# Nanobody mutations at a helix and strand of a ketosteroid isomerase homolog

A helical glutamate sat at the centre of the site on the target, a bacterial ketosteroid isomerase homolog, with a short loop and a β-strand nearby. Every structure and effect described here was computed, and none came from a binding measurement.

Target sequence: MGRGIDVVHTFWERVWQGLDYDAIDELVAEDFVLITGGQRIESRPAFKKWAEGFGSGFDDLTFEVVESFENHDGSRVCSLWRLTGRNNGAFGTEPDGQPIEMSGTAVWIVGEDGKLRSNKVERNAFEVYQQLTTSN

Starting nanobody sequence: QVQLVETGGGLVQPGGSLKLSCAASGSTVSRFIMGWYRQAPGKQRELVATMFSEGATKSEDSVKGRFTISRDNAKNTVYLQMNSLKPEDTAVYYCNAKTMFGGIRDYWGQGTQVTVSS

Here is the predicted structure of the unmutated complex.
Amino acid sequence: MGRGIDVVHTFWERVWQGLDYDAIDELVAEDFVLITGGQRIESRPAFKKWAEGFGSGFDDLTFEVVESFENHDGSRVCSLWRLTGRNNGAFGTEPDGQPIEMSGTAVWIVGEDGKLRSNKVERNAFEVYQQLTTSN
Amino acid sequence: QVQLVETGGGLVQPGGSLKLSCAASGSTVSRFIMGWYRQAPGKQRELVATMFSEGATKSEDSVKGRFTISRDNAKNTVYLQMNSLKPEDTAVYYCNAKTMFGGIRDYWGQGTQVTVSS
């Protein structure tokens, strides 16, 4: 593993582009914290379960890193990303195959040991949820 | 701009082995998620193995333990070692390169036929 940004890009590639959730065991600290849309998910096992569940809400999931940058020592990394897929129950909605396009910003803390320690994510989930529940 | 050429397909008996090669030009294979896919007649194309840019690999359940993807960066080539071949492995095998940045782009080779038959 190289710089903090390199670890984050490995995570994006393995987990969301390759749907290889076992990478979480390799890249993520035991006491990891995800903060996403008002939820707090604590621990590596809980995060892995959450990721598997989140990903299962989409068919044909694609994931693009639009931009990334890091602070001077790589302890903080920010990525802008875009996700597309077809609705298979995303956000607890009816799995109706509607196309989804979602974007977000993730801010990571990377530990001195090169492990991912936290991620705070904001995404346009409200707009997506409204589309999935009020559009036909 | 990436061009992928698969070689190594052919006719083989059940239980036999083949090694497929995917030679890349126009960019280095280590910049991509490299994959092997296959498509049997009348079926949808399916992923069989993945090489991530940093070197980790994954074989899908249908071929786990029998097929292994590997990479030679000096030759800019990705391989699929196929062992214990079965008739149901008969398909056209395609090499794929996927980008992470600049929009999602797939680059595909033309495919190489693998036929497992007595």

Numbering is sequential along each chain, not by an antibody scheme. Each round mutated the best design so far, called the reference.

## Round 1: G103T

Binder Gly103, in CDR3, hydrogen-bonded through its backbone to target Glu64. The predicted effect of threonine was negative. Thr103 lost the bond and only grazed Glu64, perhaps because the loop needed a backbone shape that glycine adopts more easily.

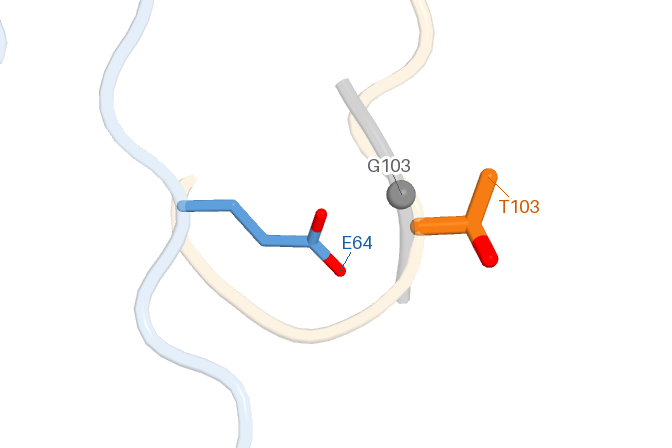
G103T beside target Glu64, with the old residue gray, the new one orange and the target blue. The close-ups each come from a single predicted structure, whose polar contacts are dashed; the text goes by what most predictions agree on, which may be fewer bonds.

## Round 2: F52L

In CDR2, binder Phe52 lay against target Glu13, Arg14, Gly18 and Asp20, where the helix runs into the loop. Leucine made the design far less likely to bind, by the model. No reliable pose emerged, suggesting that a smaller, branched side chain could not replace the flat ring.

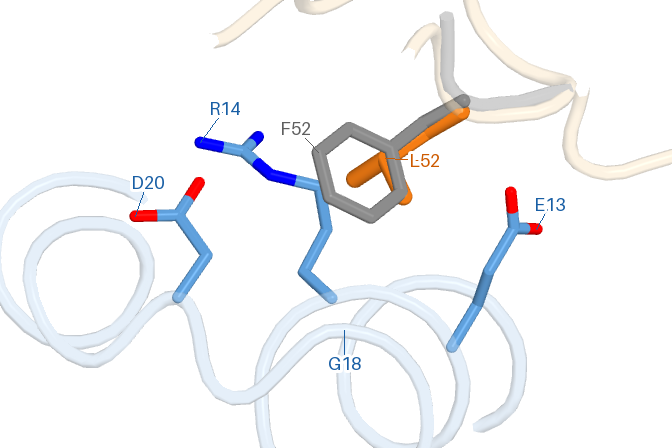
F52L laid onto the reference pose, with target Glu13, Arg14, Gly18 and Asp20.

## Round 3: M100V

Binder Met100, in CDR3, touched target His9 and Val65 and shared a backbone hydrogen bond with Val65. Valine was predicted to be harmless but no help, so methionine stayed.

Val100 instead touched target Glu13 and bonded through its backbone to Gln17. Binder Lys58 gained a bond to the backbone of target Leu19, while binder Gly103 lost its bond to Glu64. These shifts may have cancelled out.

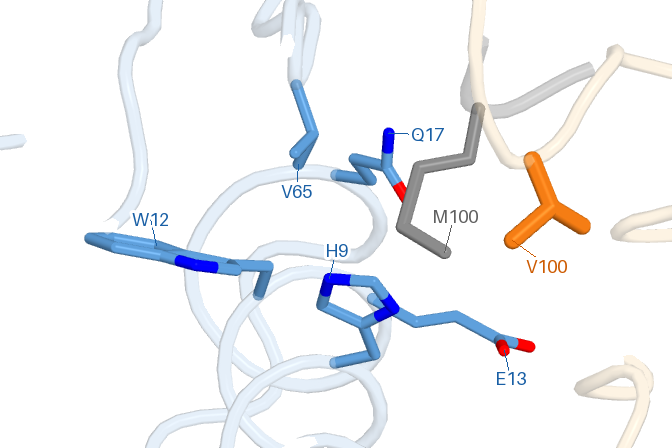
M100V with target His9, Trp12, Glu13, Gln17 and Val65.

## Round 4: M100I

The same methionine, against target His9 and Val65, next became isoleucine. Computed binding went up sharply, and this design became the reference.

Ile100 kept the backbone bond to Val65 and nestled among target Trp12, Glu13, Gln17, Phe63 and Val65. Stiffer than methionine and one carbon larger than valine, it probably fitted the space between helix and strand better than either.

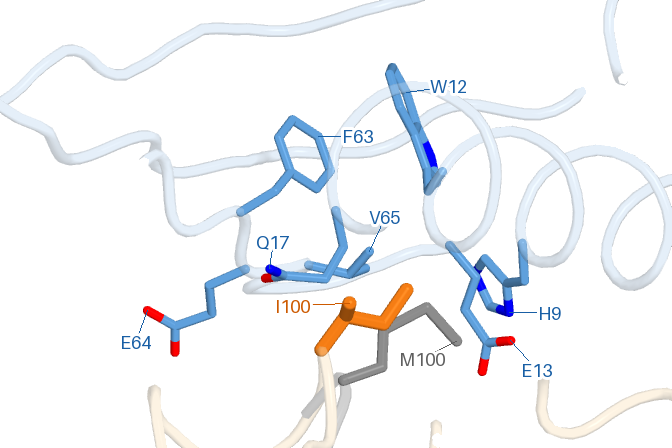
M100I with target Trp12, Glu13, Gln17, Phe63 and Val65.

## Round 5: S53D and F101I

Binder Ser53, in CDR2, hydrogen-bonded to target Glu13 through both backbone and side chain, while Phe101, in CDR3, rested on target His9 and Val65. Together the mutations were predicted to be very harmful.

The nanobody could not be placed with confidence. Aspartate may have repelled Glu13, and isoleucine may have lacked the ring's reach, but their effects could not be separated.

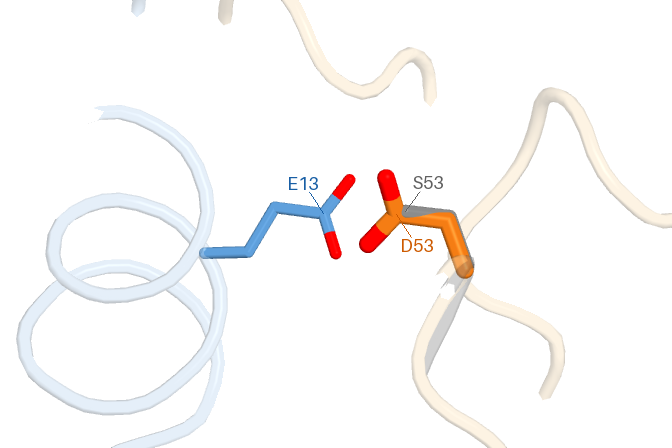
S53D laid onto the reference pose, with target Glu13.

## Round 6: I100V and G102F

Binder Ile100 bridged the target's helix and strand, whereas Gly102, also in CDR3, only brushed target Glu64 and Val65. With both mutated, computed binding went down.

Phe102 gained a backbone bond to target Val65 and lay over Val66 and Glu67. Val100 kept its backbone bond but packed only against target Gln17, which binder Lys98 no longer touched. The loss around position 100 plausibly outweighed any gain along the strand.

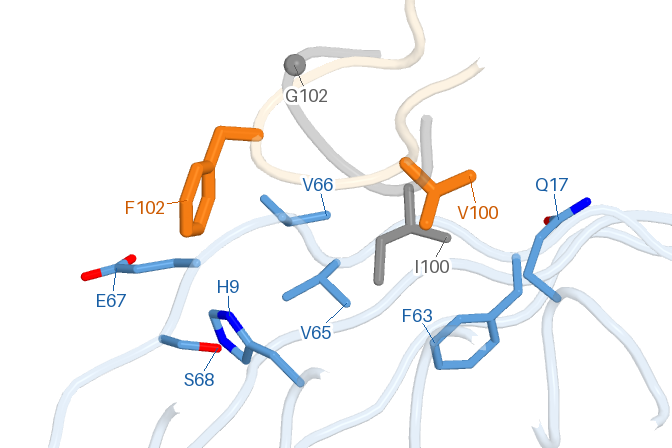
I100V and G102F with target Gln17, Phe63, Val65, Val66 and Glu67.

## Round 7: E54D and G102Y

In the reference, binder Glu54 of CDR2 scarcely reached target Thr10, and Gly102 still only brushed the strand. The predicted effect was positive, and both mutations were carried forward.

Asp54 touched target Thr10 and formed a salt bridge with Arg14. Tyr102 bonded backbone to backbone with target Val65 and covered Val66 and Glu67. Elsewhere, binder Lys58 bonded to the backbone of target Gly18 and binder Phe101 reached Glu13, although Ile100 stopped packing against Val65. A ring along the strand may have helped, but neither mutation was made alone.

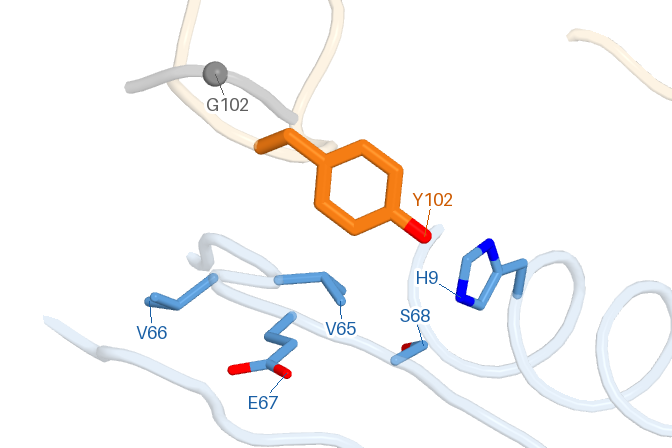
G102Y with target His9, Val65, Val66, Glu67 and Ser68.

## Round 8: F101H

Binder Phe101 now contacted target His9, Glu13 and Val65. Histidine had a strongly negative predicted effect.

His101 retained only His9. Binder Ile100 gained a backbone bond to target Gln17 but left Trp12, while binder Asp54 and Lys58 lost target Thr10 and Gly18, respectively. The smaller, more polar ring apparently unsettled both CDR3 and CDR2.

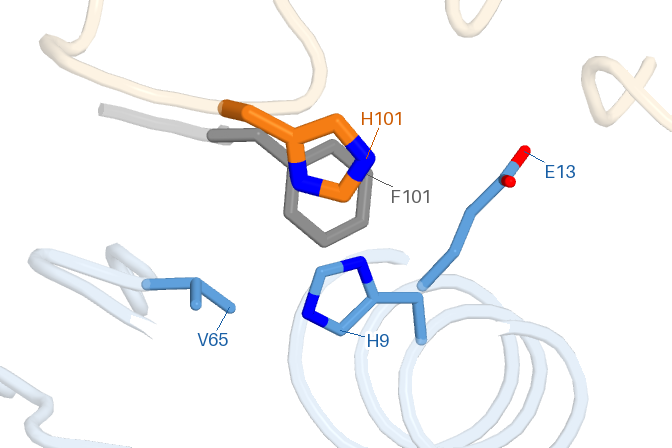
F101H with target His9, Glu13 and Val65.

## Round 9: T99Y

Binder Thr99, in CDR3, had no lasting contact with the target. Tyrosine was predicted to be helpful and joined the reference. Tyr99 made no lasting contact either, so the contacts did not explain the gain.

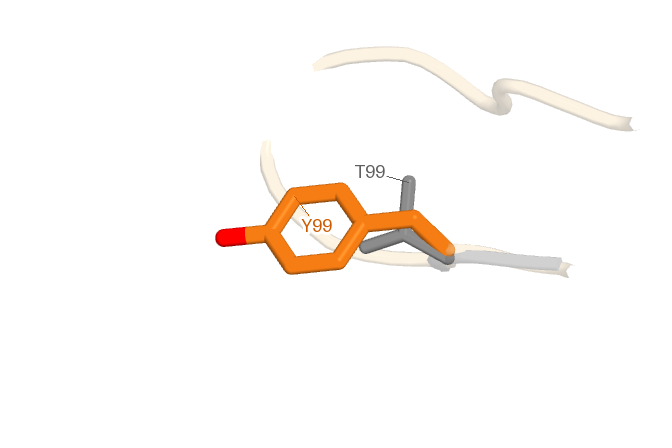
T99Y, with no target residue close enough to be drawn.

## Round 10: S53F

Binder Ser53, hydrogen-bonded to target Glu13, became phenylalanine. Computed binding fell steeply.

Phe53 kept the backbone bond and leaned on Glu13, but had no hydroxyl to offer it. Binder Asp54 came near that like charge, while binder Ile100 and Phe101 lost target Trp12 and Glu13, respectively. Both the added bulk and the missing bond probably mattered.

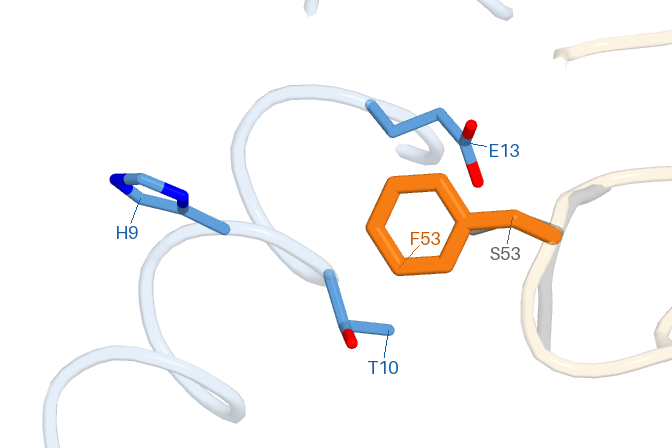
S53F with target His9, Thr10 and Glu13.

## Round 11: D54S

Binder Asp54 touched target Thr10 and paired with Arg14. Serine left computed binding about level, and aspartate was retained. Ser54 hardly met either residue, which suggested that the salt bridge contributed little, as is common for charge pairs open to water.

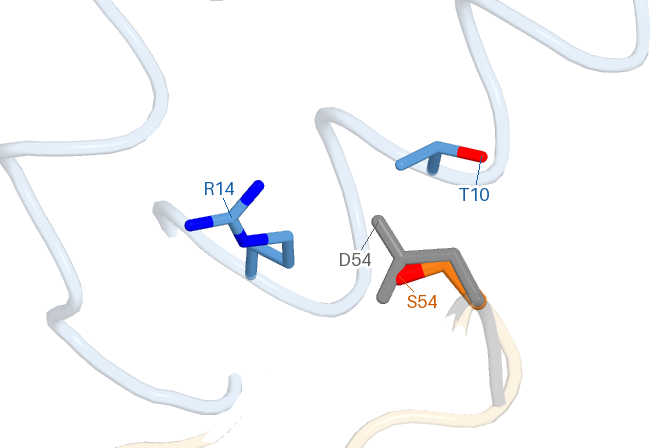
D54S with target Thr10 and Arg14.

## Round 12: I100V and G103S

Binder Ile100 sat against target Trp12, Glu13, Gln17 and Phe63, and binder Gly103 bonded to Glu64. By the model, the double mutant was much less likely to bind.

Val100 again kept only its packing against Gln17 and its backbone bond to target Val65, and Ser103 lost the Glu64 bond. Binder Phe101 and Tyr102 lost target Glu13 and Val66, respectively. The changes echoed rounds 1 and 6, so both mutations may have contributed.

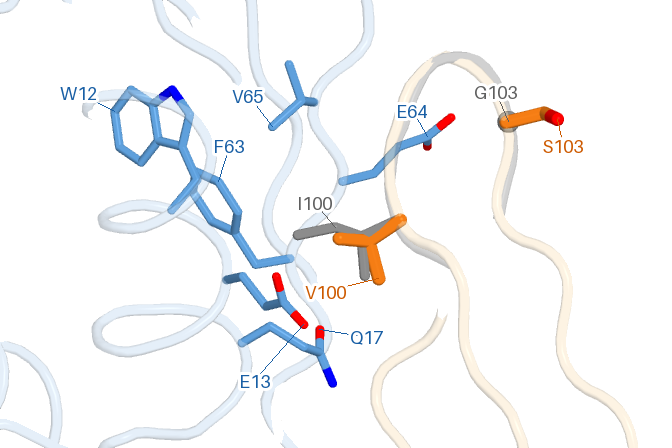
I100V and G103S with target Trp12, Glu13, Gln17, Phe63, Glu64 and Val65.

## Round 13: F52Y and A56Q

Binder Phe52 spanned the target's helix and loop, and its CDR2 neighbour Ala56 touched target Arg14. The pair of mutations was predicted to be severely harmful.

Gln56 still touched Arg14, but Tyr52 lost target Gly18 and Asp20, and binder Lys58 lost its bonds to the backbone of target Gly18 and Leu19. The larger side chains may have pushed CDR2 off the loop.

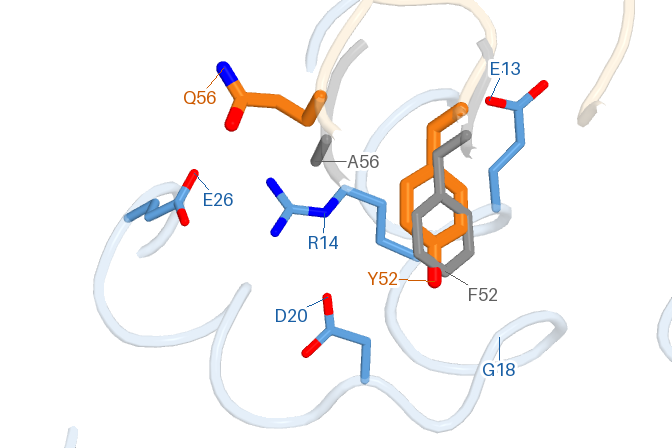
F52Y and A56Q with target Glu13, Arg14, Gly18, Asp20 and Glu26.

## Round 14: S53G and Y102L

Binder Ser53 bonded to target Glu13, and binder Tyr102 covered target Val65, Val66 and Glu67. Replacing both had a negative predicted effect.

Gly53 made only glancing contact with Glu13, and Leu102 kept the backbone bond to Val65 without the ring's packing. Either loss could have accounted for the decline.

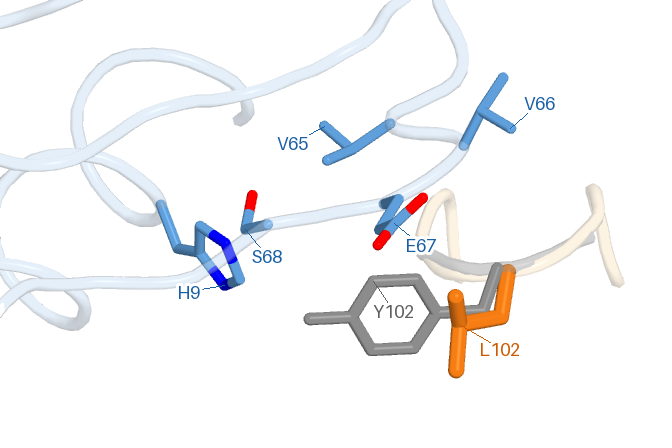
Y102L with target His9, Val65, Val66, Glu67 and Ser68.

## Round 15: F52N

Binder Phe52, against target Glu13, Arg14, Gly18 and Asp20, became asparagine. Computed binding dropped sharply. As with leucine, no dependable pose was found, consistent with a need for a broad aromatic face.

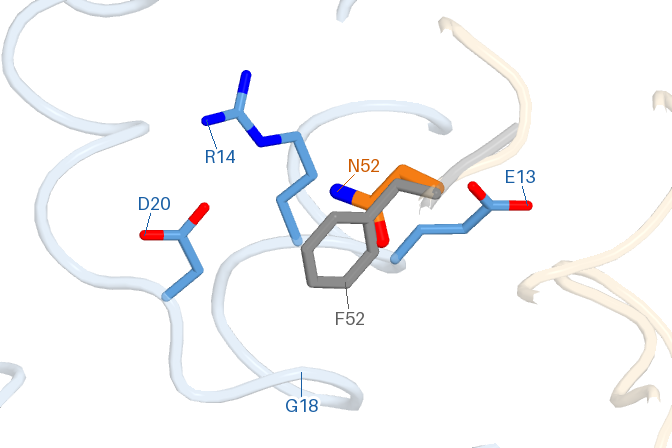
F52N laid onto the reference pose, with target Glu13, Arg14, Gly18 and Asp20.

## Round 16: F52Y

The same binder ring, spanning the target's helix and loop, gained a hydroxyl, this time with Ala56 unchanged. The design was less likely to bind, by the model.

Tyr52 kept target Glu13, Arg14 and Gly18 but lost Asp20, and binder Lys58 again lost its bonds to the loop. The hydroxyl probably crowded that region. The larger drop in round 13 suggested that A56Q had added a cost there.

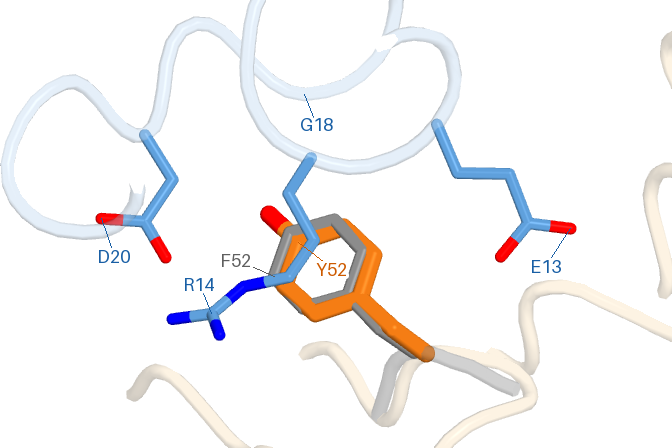
F52Y with target Glu13, Arg14, Gly18 and Asp20.

## The final design

The best design came from round 9 and carried E54D, T99Y, M100I and G102Y. By the model, it was far more likely to bind than the starting nanobody, and its interface was predicted with confidence.

Final sequence: QVQLVETGGGLVQPGGSLKLSCAASGSTVSRFIMGWYRQAPGKQRELVATMFSDGATKSEDSVKGRFTISRDNAKNTVYLQMNSLKPEDTAVYYCNAKYIFYGIRDYWGQGTQVTVSS

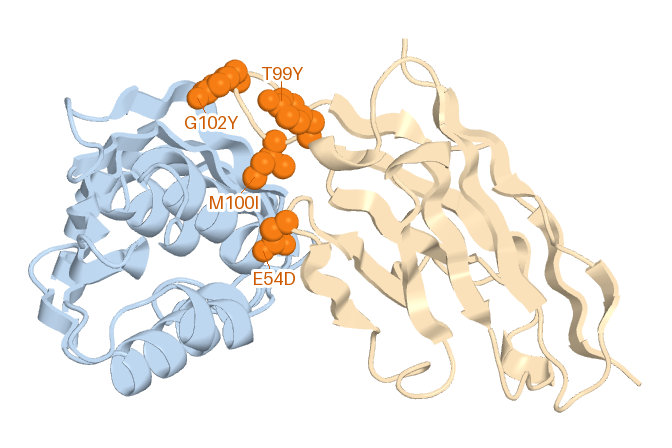
The final complex, with the target pale blue, the binder pale orange and side chains that differ from the start as orange spheres.

## What this target wants from a binder

In CDR3, the predictions favored isoleucine at 100 between the target's helix and strand, phenylalanine at 101, and glycine at 103 with its backbone bonded to target Glu64. Tyrosine at 102 along the strand appeared favorable, though only paired mutations tested it. Tyrosine at 99 was favored without any steady contact.

In CDR2, they favored phenylalanine at 52, leaving binder Lys58 free to reach the target loop's backbone, and a small hydrogen-bond donor, serine, at 53 facing target Glu13. Position 54 accepted aspartate or serine.

The predictions argued against leucine, asparagine or even tyrosine at 52, bulk at 53, histidine at 101 and a side chain at 103. Less certainly, they also disfavored a negative charge at 53 and trimming Ile100 to valine.